# A Three-Helix Face Against an ImmA/IrrE Family Metallo-endopeptidase

The target is an ImmA/IrrE family metallo-endopeptidase from an unclassified Candidatus Saccharibacteria; the sequence may be one domain of it. The binder is a minibinder of 86 residues. Every structure and every outcome below is computed; nothing has been measured.

Target sequence: MAATITLSSIVKQLTRDYPRYRFQTGDVFSWSYHSQTITYIDEESPAAVAQLLHETAHAILGHHHYTRDIDLITIERQAWEAAIHQLAPNYNIILTMDDDVVQDALDTYRKWLHARSTCPTCGAVGIETAKHHYHCLLCTGNWRVNEARSCELRRYRK

Starting binder sequence: QDIKELIRILHGITKAYKKGEIDIEEIIEAIKLAFKKFGGKDPEEIIRIFEYLLEVYEYEYKKKKRKKKRRRRTRRRRFRRRFRRR

Structure prediction before any mutation:
Amino acid sequence: MAATITLSSIVKQLTRDYPRYRFQTGDVFSWSYHSQTITYIDEESPAAVAQLLHETAHAILGHHHYTRDIDLITIERQAWEAAIHQLAPNYNIILTMDDDVVQDALDTYRKWLHARSTCPTCGAVGIETAKHHYHCLLCTGNWRVNEARSCELRRYRK
Amino acid sequence: QDIKELIRILHGITKAYKKGEIDIEEIIEAIKLAFKKFGGKDPEEIIRIFEYLLEVYEYEYKKKKRKKKRRRRTRRRRFRRRFRRR
């Protein structure tokens, strides 16, 4: 009987190993830099364990602010890399970059980035030249975007 | 200097892709080759541009390959809010 890897057992071990962070249940998985708090959903599943490790990775890496849109995805990818290579092995959890939970999470941010980087005039890919300002790589048009993390994307040509 | 040359190269690659002269797999490979040429010069902005373009085009490629219906809506609820409490 290798240890049955349960969410509750992993939370207990993480709390012991990382006493500087608060672990609490809630309705989302999150890391709060200001309160030093990792929030997790109390669900016994491999996906919930992976997400818990991901939020703990944000804590270990000290993630807080970002400035450019690509930095958000970089932050998320870095947290998965740390969850996979630093955290999961210490708790006998098998987690890889190819796992659906990892790639589905990253795809959420990729979809967000792809939508905001699509030129509203010609449909080609643009690049962010300043915070929330995009330049088209084909037609050289410019547009601004809203944050669009909790509402629909808006693109302004001015 | 290197940024200006990079943007000129990216414009040409993007133009070829939109004209249908290269496909999605070919533009991804062209971006990787450009990164190999410029990545060793290491201004942080060049690296950001390449990582950004790979993320965007690889997502577009995945979207074109996949034919999956109606399975993703439930998962998105579980982690949509992980940065809202920062």

In the starting model, binder helix 1 lies along the target's greasy loop residues Leu137 and Leu138. Helix 3 crosses a mixed surface: target Ile70, Ile73 and Leu113 supply grease, Arg68 and Arg110 positive charge, and Asp71 and Asp107 negative charge. Helix 4, rich in arginine, reaches a separate patch that includes target Trp31, Glu55 and Glu76.

Each variant is made from the best design so far, and its mutations are carried forward only if it is predicted to be better.

## 1. Tyr59 to Lys with Phe83 to Glu

Binder Tyr59, on helix 3, packs against target Arg110, Lys111 and His114. Phe83, on helix 4, packs against target His58, Leu72, Ile75 and Arg149. Engineered into the starting design, the two mutations are predicted to loosen binding to the target greatly. The model no longer places the complex with confidence. Lys59 probably suffers from bringing positive charge toward Arg110 and Lys111.

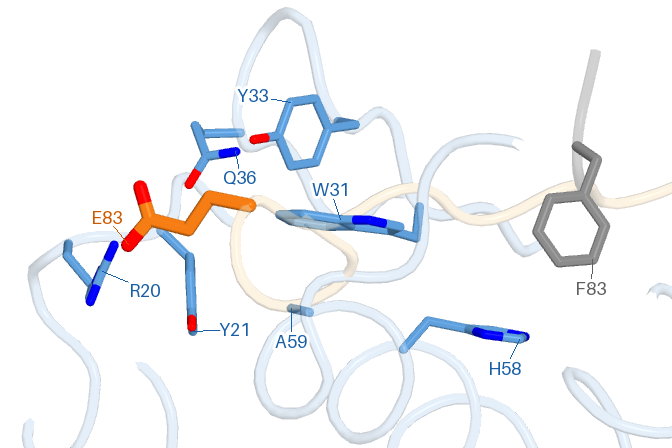
Phe83 to Glu, with the old side chain in gray, the new one in orange and target residues, including Trp31 and His58, in blue. These views use one predicted model apiece and draw its polar contacts as dashes; the description keeps to bonds found in a majority of the models.

## 2. Thr14 to Val with Glu45 to Ser

Thr14, on helix 1, packs on target Leu137. Glu45, on helix 3, forms a salt bridge with target Arg68. If these mutations are introduced, the predicted verdict for binding will be severe impairment. No reliable placement emerges. The contacts do not explain so large a drop: valine should still suit a leucine, and one lost salt bridge seems a modest price.

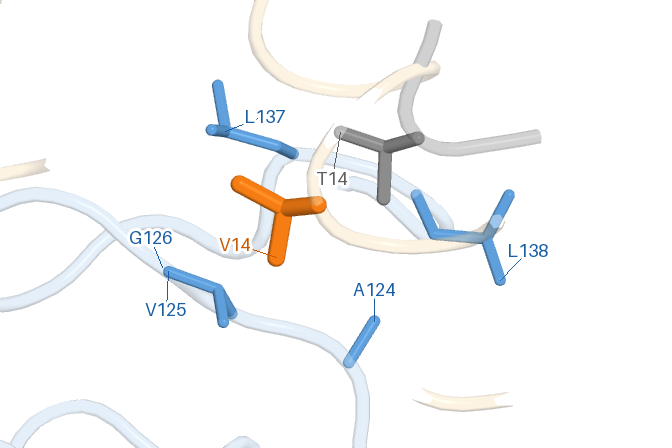
Thr14 to Val, laid onto the earlier pose, near target Leu137 and Leu138.

## 3. Leu10 to Phe with Arg78 to Trp

Leu10, on helix 1, packs on target Leu137. Arg78, on helix 4, only grazes target Val28, Phe29, Ile41 and Glu43. Predicted outcome for this variant: a binder likely looser than the best design so far. Phe10 still packs on Leu137, but Trp78 finds no lasting partner. The pose shifts, and helix 4 loses Phe79's packing on target Gln51 and Arg82's links to target Glu76 and Tyr109. These losses accompany the decline without showing which mutation causes it.

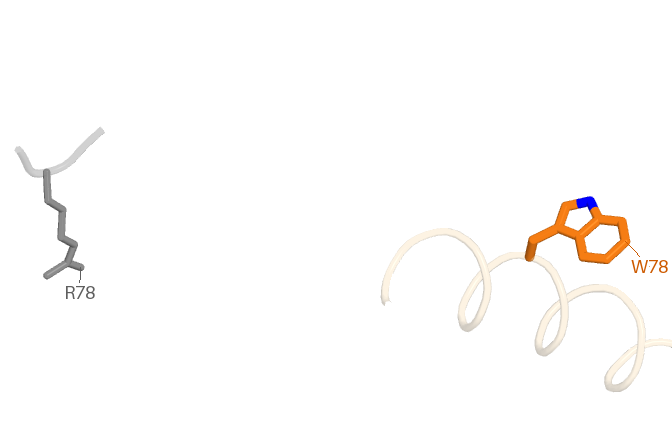
Arg78 to Trp, with the old binder laid onto the new pose and no target residue close enough to be drawn.

## 4. Lys18 to Ile with Arg76 to Leu

Lys18, at the helix 1 edge of the interface, packs on target Ala124 and Leu138. Arg76, on helix 4, sits near target Lys111, a like charge. Set against the best design so far, the variant is predicted to be inferior. The pose becomes uncertain. The contacts give no clear reason, since removing a like charge and adding grease near Leu138 might both have been expected to help.

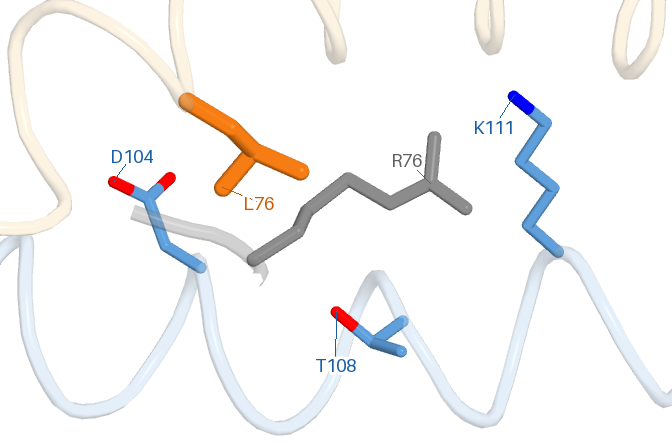
Arg76 to Leu, laid onto the earlier pose, near target Asp104, Thr108 and Lys111.

## 5. Arg48 to Asn with Tyr57 to Arg

Arg48, on helix 3, forms a salt bridge with target Asp71 and packs on Ile70, despite lying near the like charge of Arg68. Tyr57, on the same helix, packs on target Val125. Arg48 to Asn with Tyr57 to Arg on the target: probable impairment, and a large one. The pair leaves no dependable pose. Neutral Asn48 cannot replace the charge facing Asp71, which may be part of the reason.

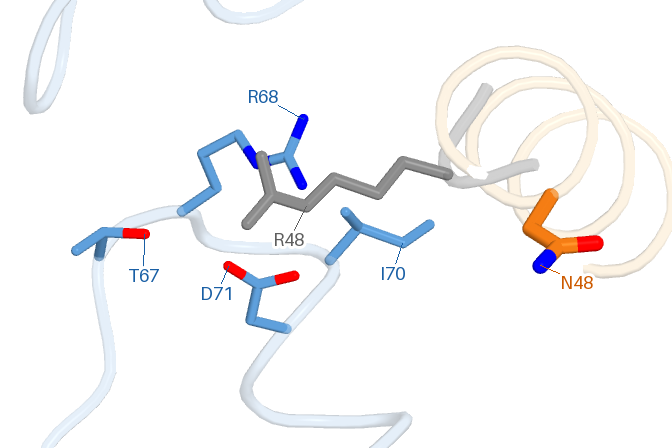
Arg48 to Asn near target Arg68, Ile70 and Asp71.

## 6. Tyr52 to Asn with Arg82 to His

Tyr52, central on helix 3, packs on target Ile70, Leu113, Ser117, Gly126, Ile127 and Tyr134, and hydrogen bonds to Ser117 and the backbone of Gly126. Arg82, on helix 4, has a salt bridge with target Glu76, hydrogen bonds to Gln51 and Tyr109, a backbone pairing with Trp31, and packing on Ser30, Glu55 and Tyr109. The variant's predicted engagement with the target likely intensifies, by a large margin.

The pose shifts. Asn52 packs on Leu113 alone, and His82 holds no lasting contact. Elsewhere, Arg48 now packs on target Arg68 and Leu53 on Leu137, while Phe79 and Phe83 give up packing. Asparagine's smaller size may suit this position, but the two mutations are not separated. Both are carried forward.

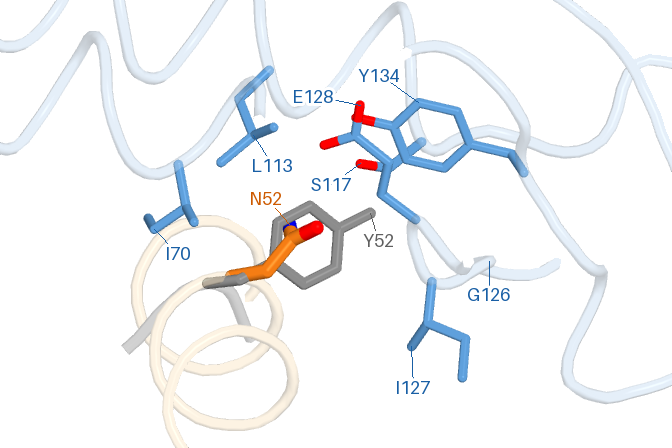
Tyr52 to Asn near target Leu113, Ser117, Ile127 and Tyr134.

## 7. Glu45 to Leu with Arg66 to Asn

Glu45 still forms its salt bridge with target Arg68, and Arg66, farther along helix 3, only brushes target Asp107. Engineered into the best design so far, these mutations are predicted to preserve binding to the target. Leu45 merely skims Arg68, and Asn66 touches nothing for long. Arg48 also moves out of Arg68's immediate reach, so relief of like charge may offset the lost salt bridge. With no gain predicted, neither mutation is carried forward.

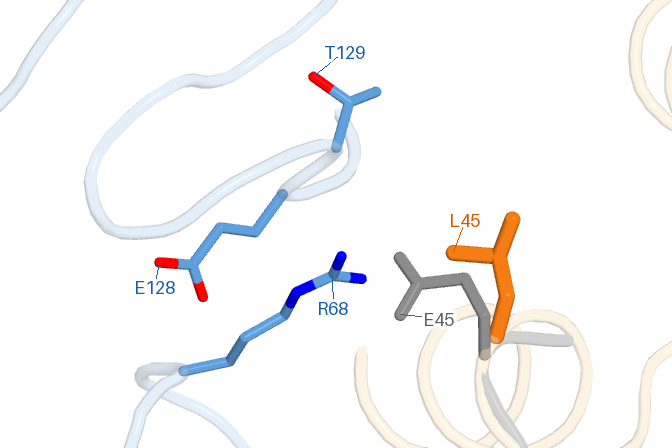
Glu45 to Leu near target Arg68, Glu128 and Thr129.

## 8. Glu51 to Met with Glu55 to Lys

Glu51 and Glu55 both lie on helix 3 and pack on target Ile70. Glu55 also forms salt bridges with target Arg77 and Arg110. If both mutations are introduced, the predicted verdict for binding will be severe impairment. The modelled complex loses its definition. Lys55 would set positive charge against two arginines, a likely contributor, though Met51 changes at the same time.

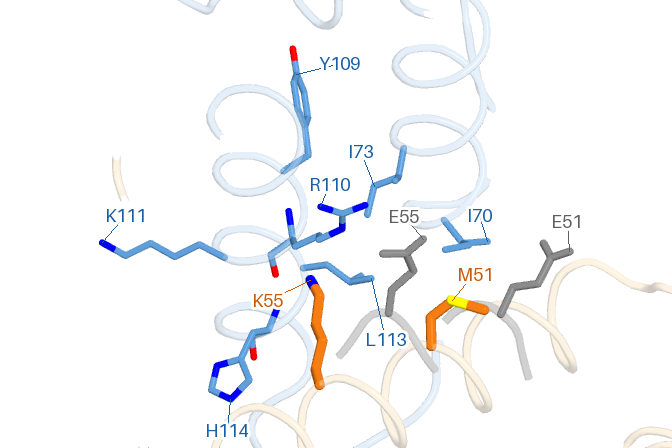
Glu55 to Lys and Glu51 to Met, laid onto the earlier pose, near target Ile70, Arg110 and Leu113.

## 9. Asn52 to Ile with Tyr59 to Phe

Asn52 packs on target Leu113, and Tyr59 on Arg110, Lys111 and His114. Predicted outcome for this variant: a binder likely far looser than the best design so far. No trustworthy pose remains. Ile52 gives up asparagine's polarity, while Phe59 keeps the ring and loses only the hydroxyl. Either change could matter, and the contacts do not say which does.

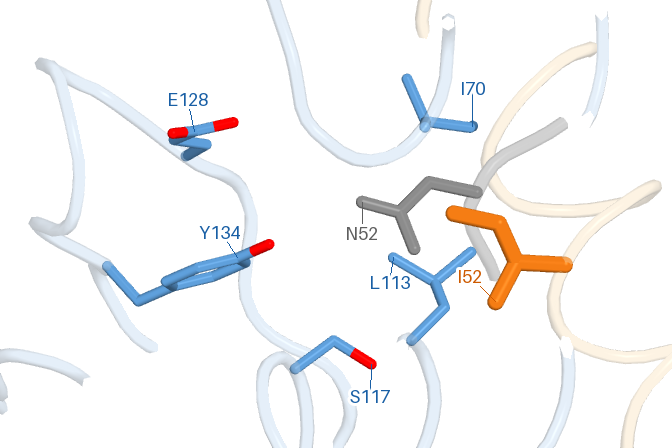
Asn52 to Ile near target Leu113, Ser117 and Tyr134.

## 10. His11 to Glu with Arg77 to Ser

His11, on helix 1, packs on target Leu137 and Leu138, and its side chain hydrogen bonds to the backbone of Leu137. The binder's own Arg77, on helix 4, has no steady contact. Set against the best design so far, the variant is predicted to be superior. Glu11 hydrogen bonds to target His135 and still packs on Leu137; Ser77 remains without a contact. An acidic group beside a histidine is a plausible source of the gain, though Arg77 to Ser is not ruled out. Both mutations are carried forward.

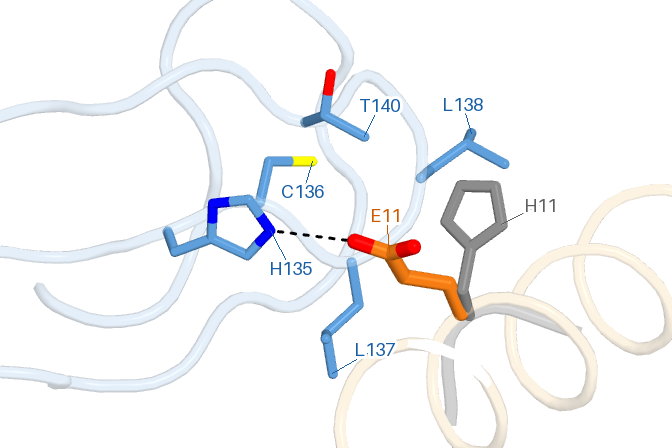
His11 to Glu near target His135, Leu137 and Leu138.

## 11. Lys18 to Leu with Glu55 to Asp

Lys18 packs on target Leu138. Glu55 packs on Ile70 and bridges to target Arg77 and Arg110. Lys18 to Leu with Glu55 to Asp on the target: probable impairment, and a large one. Leu18 keeps its contact, but Asp55 keeps only Ile70 and Arg77. The pose shifts, and new polar links from Lys62 to target Gln103 and from Arg66 to Asp107 do not rescue the prediction. Aspartate's shorter side chain may explain the lost link to Arg110.

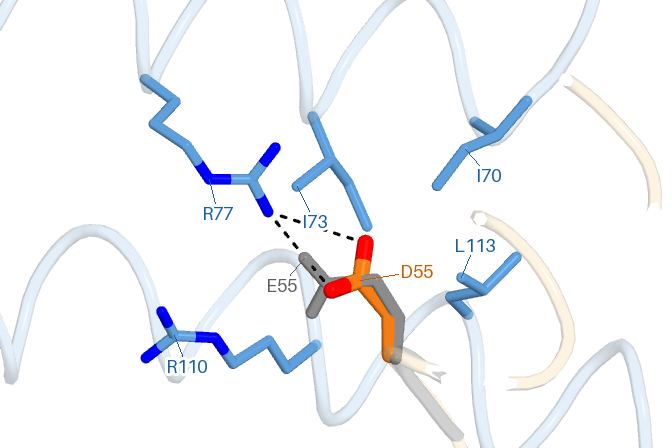
Glu55 to Asp near target Ile70, Arg77 and Arg110.

## 12. Glu45 to Ala with Glu55 to Ala

Here the two helix 3 acids are replaced together: Glu45, paired with target Arg68, and Glu55, paired with target Arg77 and Arg110. The variant's predicted engagement with the target likely fades. Ala45 makes no lasting contact, and Ala55 only skims Ile73, Arg110 and Leu113. The missing negative charge at 55 is the likelier cause, since leucine at 45 was predicted to be tolerated alongside Arg66 to Asn.

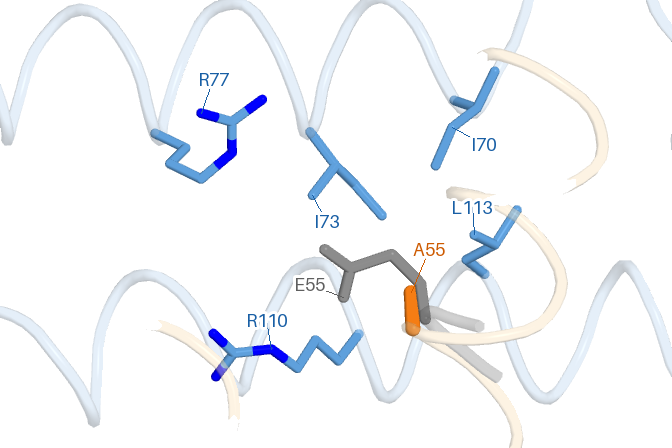
Glu55 to Ala near target Ile70, Arg77 and Arg110.

## 13. Glu11 to Asp with Lys62 to Arg

Glu11 hydrogen bonds to target His135 and packs on Leu137. Lys62, toward the end of helix 3, forms a salt bridge with target Asp107 while lying near Arg110. Engineered into the best design so far, the two mutations are predicted to loosen binding to the target. Arg62 keeps Asp107 and adds Asp104 and Gln103, yet Asp11 contacts nothing steadily. The pose shifts, costing Lys18, Arg48 and Leu53 some of their contacts. Aspartate may simply be too short at position 11.

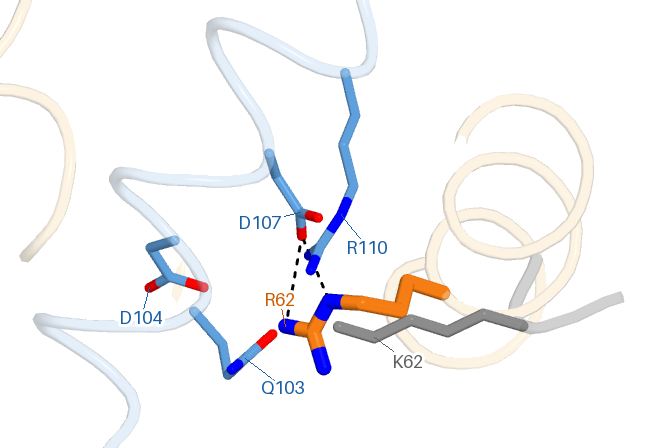
Lys62 to Arg near target Gln103, Asp104, Asp107 and Arg110.

## 14. Glu11 to Asp with Glu55 to Pro

Glu11 again starts from target His135 and Leu137, and Glu55 from Ile70, Arg77 and Arg110. If these mutations are introduced, the predicted verdict for binding will be severe impairment. The complex cannot be placed with confidence. Proline is a poor helix former and carries no charge for the arginines, so it probably contributes, although Asp11 is present too.

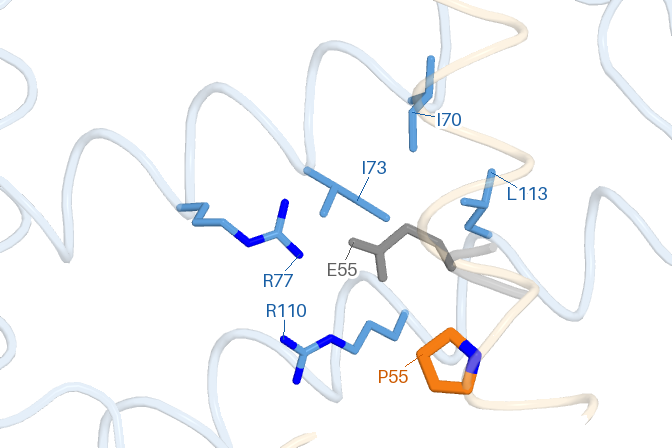
Glu55 to Pro, laid onto the earlier pose, near target Ile70, Arg77 and Arg110.

## 15. Glu45 to Tyr with Val56 to Ile

Glu45 pairs with target Arg68. Val56, on helix 3, packs on target Leu113, His114 and Val125. Predicted outcome for this variant: a binder likely far looser than the best design so far. Tyr45 packs on Arg68, but Ile56 keeps only His114. In the shifted pose, Arg48 loses its contacts with target Thr67 and Arg68, and Asn52 its hydrogen bond to Ser117. Added bulk at either position may be the trouble.

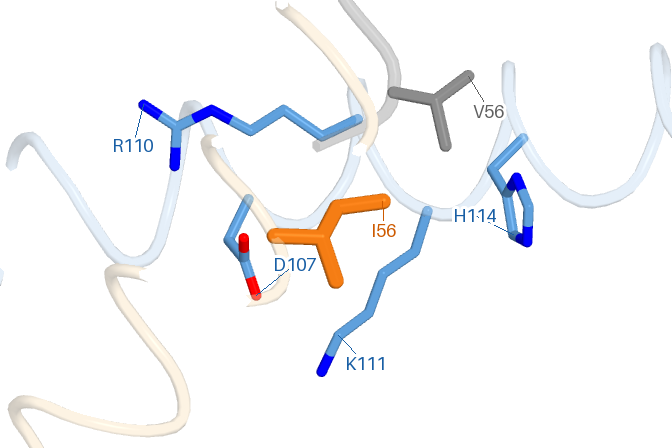
Val56 to Ile, with the old binder laid onto the new pose, near target Asp107, Arg110 and His114.

## 16. Arg48 to Gln with Tyr59 to Leu

Arg48 hydrogen bonds to target Thr67, packs on Arg68 and Ile70, and forms a salt bridge with Asp71. Tyr59 packs on Arg110, Lys111 and His114. Set against the best design so far, the variant is predicted to be far inferior. No firm pose survives. Gln48 lacks the charge to pair with Asp71, and Leu59 lacks an aromatic ring; either loss may contribute.

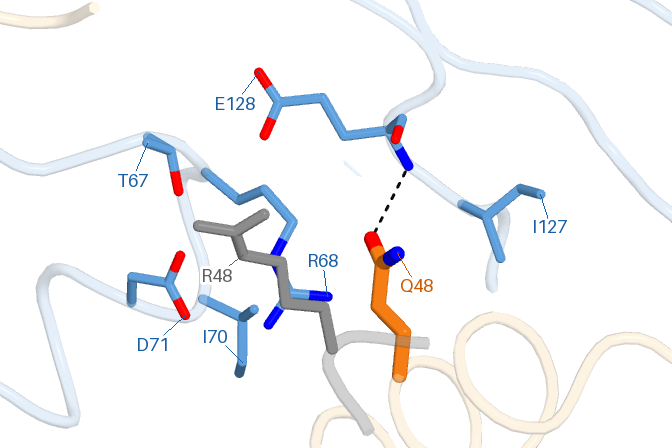
Arg48 to Gln near target Thr67, Arg68, Ile70 and Asp71.

## The overall best design

The overall best is the variant from section 10. It carries His11 to Glu, Tyr52 to Asn, Arg77 to Ser and Arg82 to His, and is predicted to bind far better than the starting design, with a confidently modelled interface.

Final binder sequence: QDIKELIRILEGITKAYKKGEIDIEEIIEAIKLAFKKFGGKDPEEIIRIFENLLEVYEYEYKKKKRKKKRRRRTRRSRFRRHFRRR

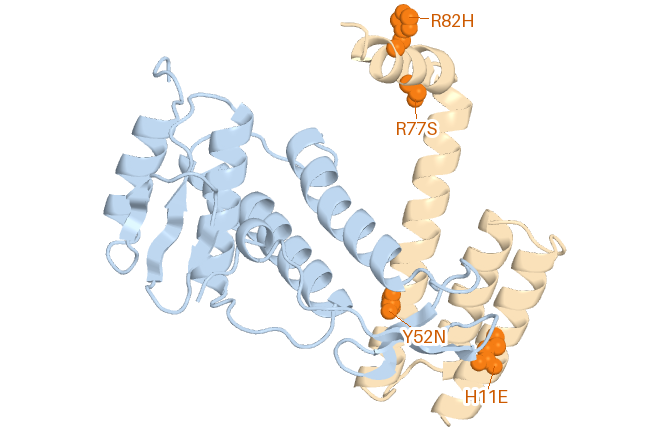
The whole final complex, with the target in pale blue, the binder in pale orange and the side chains that differ from the start as orange spheres.

## What this target wants from a binder

The predictions favor an interface carried by helices 1 and 3. On helix 1, Leu10, Thr14, Lys15 and Lys18 cover target Leu137 and Leu138, while position 11 favors glutamate, long enough to reach His135. Aspartate there fares worse in both pairs that include it.

On helix 3, charges should answer the target's own. Position 55 favors glutamate facing Arg77 and Arg110: Lys, Asp, Ala and Pro all fare worse, each beside a second mutation. Position 48 favors arginine facing Asp71, as neither Asn nor Gln is predicted to serve. Glu45 looks more negotiable, since leucine is tolerated in one pair, though Ser, Ala and Tyr appear in weaker variants.

Position 59 favors tyrosine over Lys, Phe and Leu, and position 56 favors compact valine, each on paired evidence. Position 52 favors small, polar asparagine, which in the final model hydrogen bonds to target Ser117 and the backbone of Glu128. Tyrosine there belongs to the weaker starting design, and isoleucine to a failed pair.

What to avoid, on these predictions, is positive charge facing the target's arginines, shortened acids at 11 and 55, and proline within helix 3. Helix 4's many contacts also seem dispensable: the largest predicted gain comes as several of them disappear.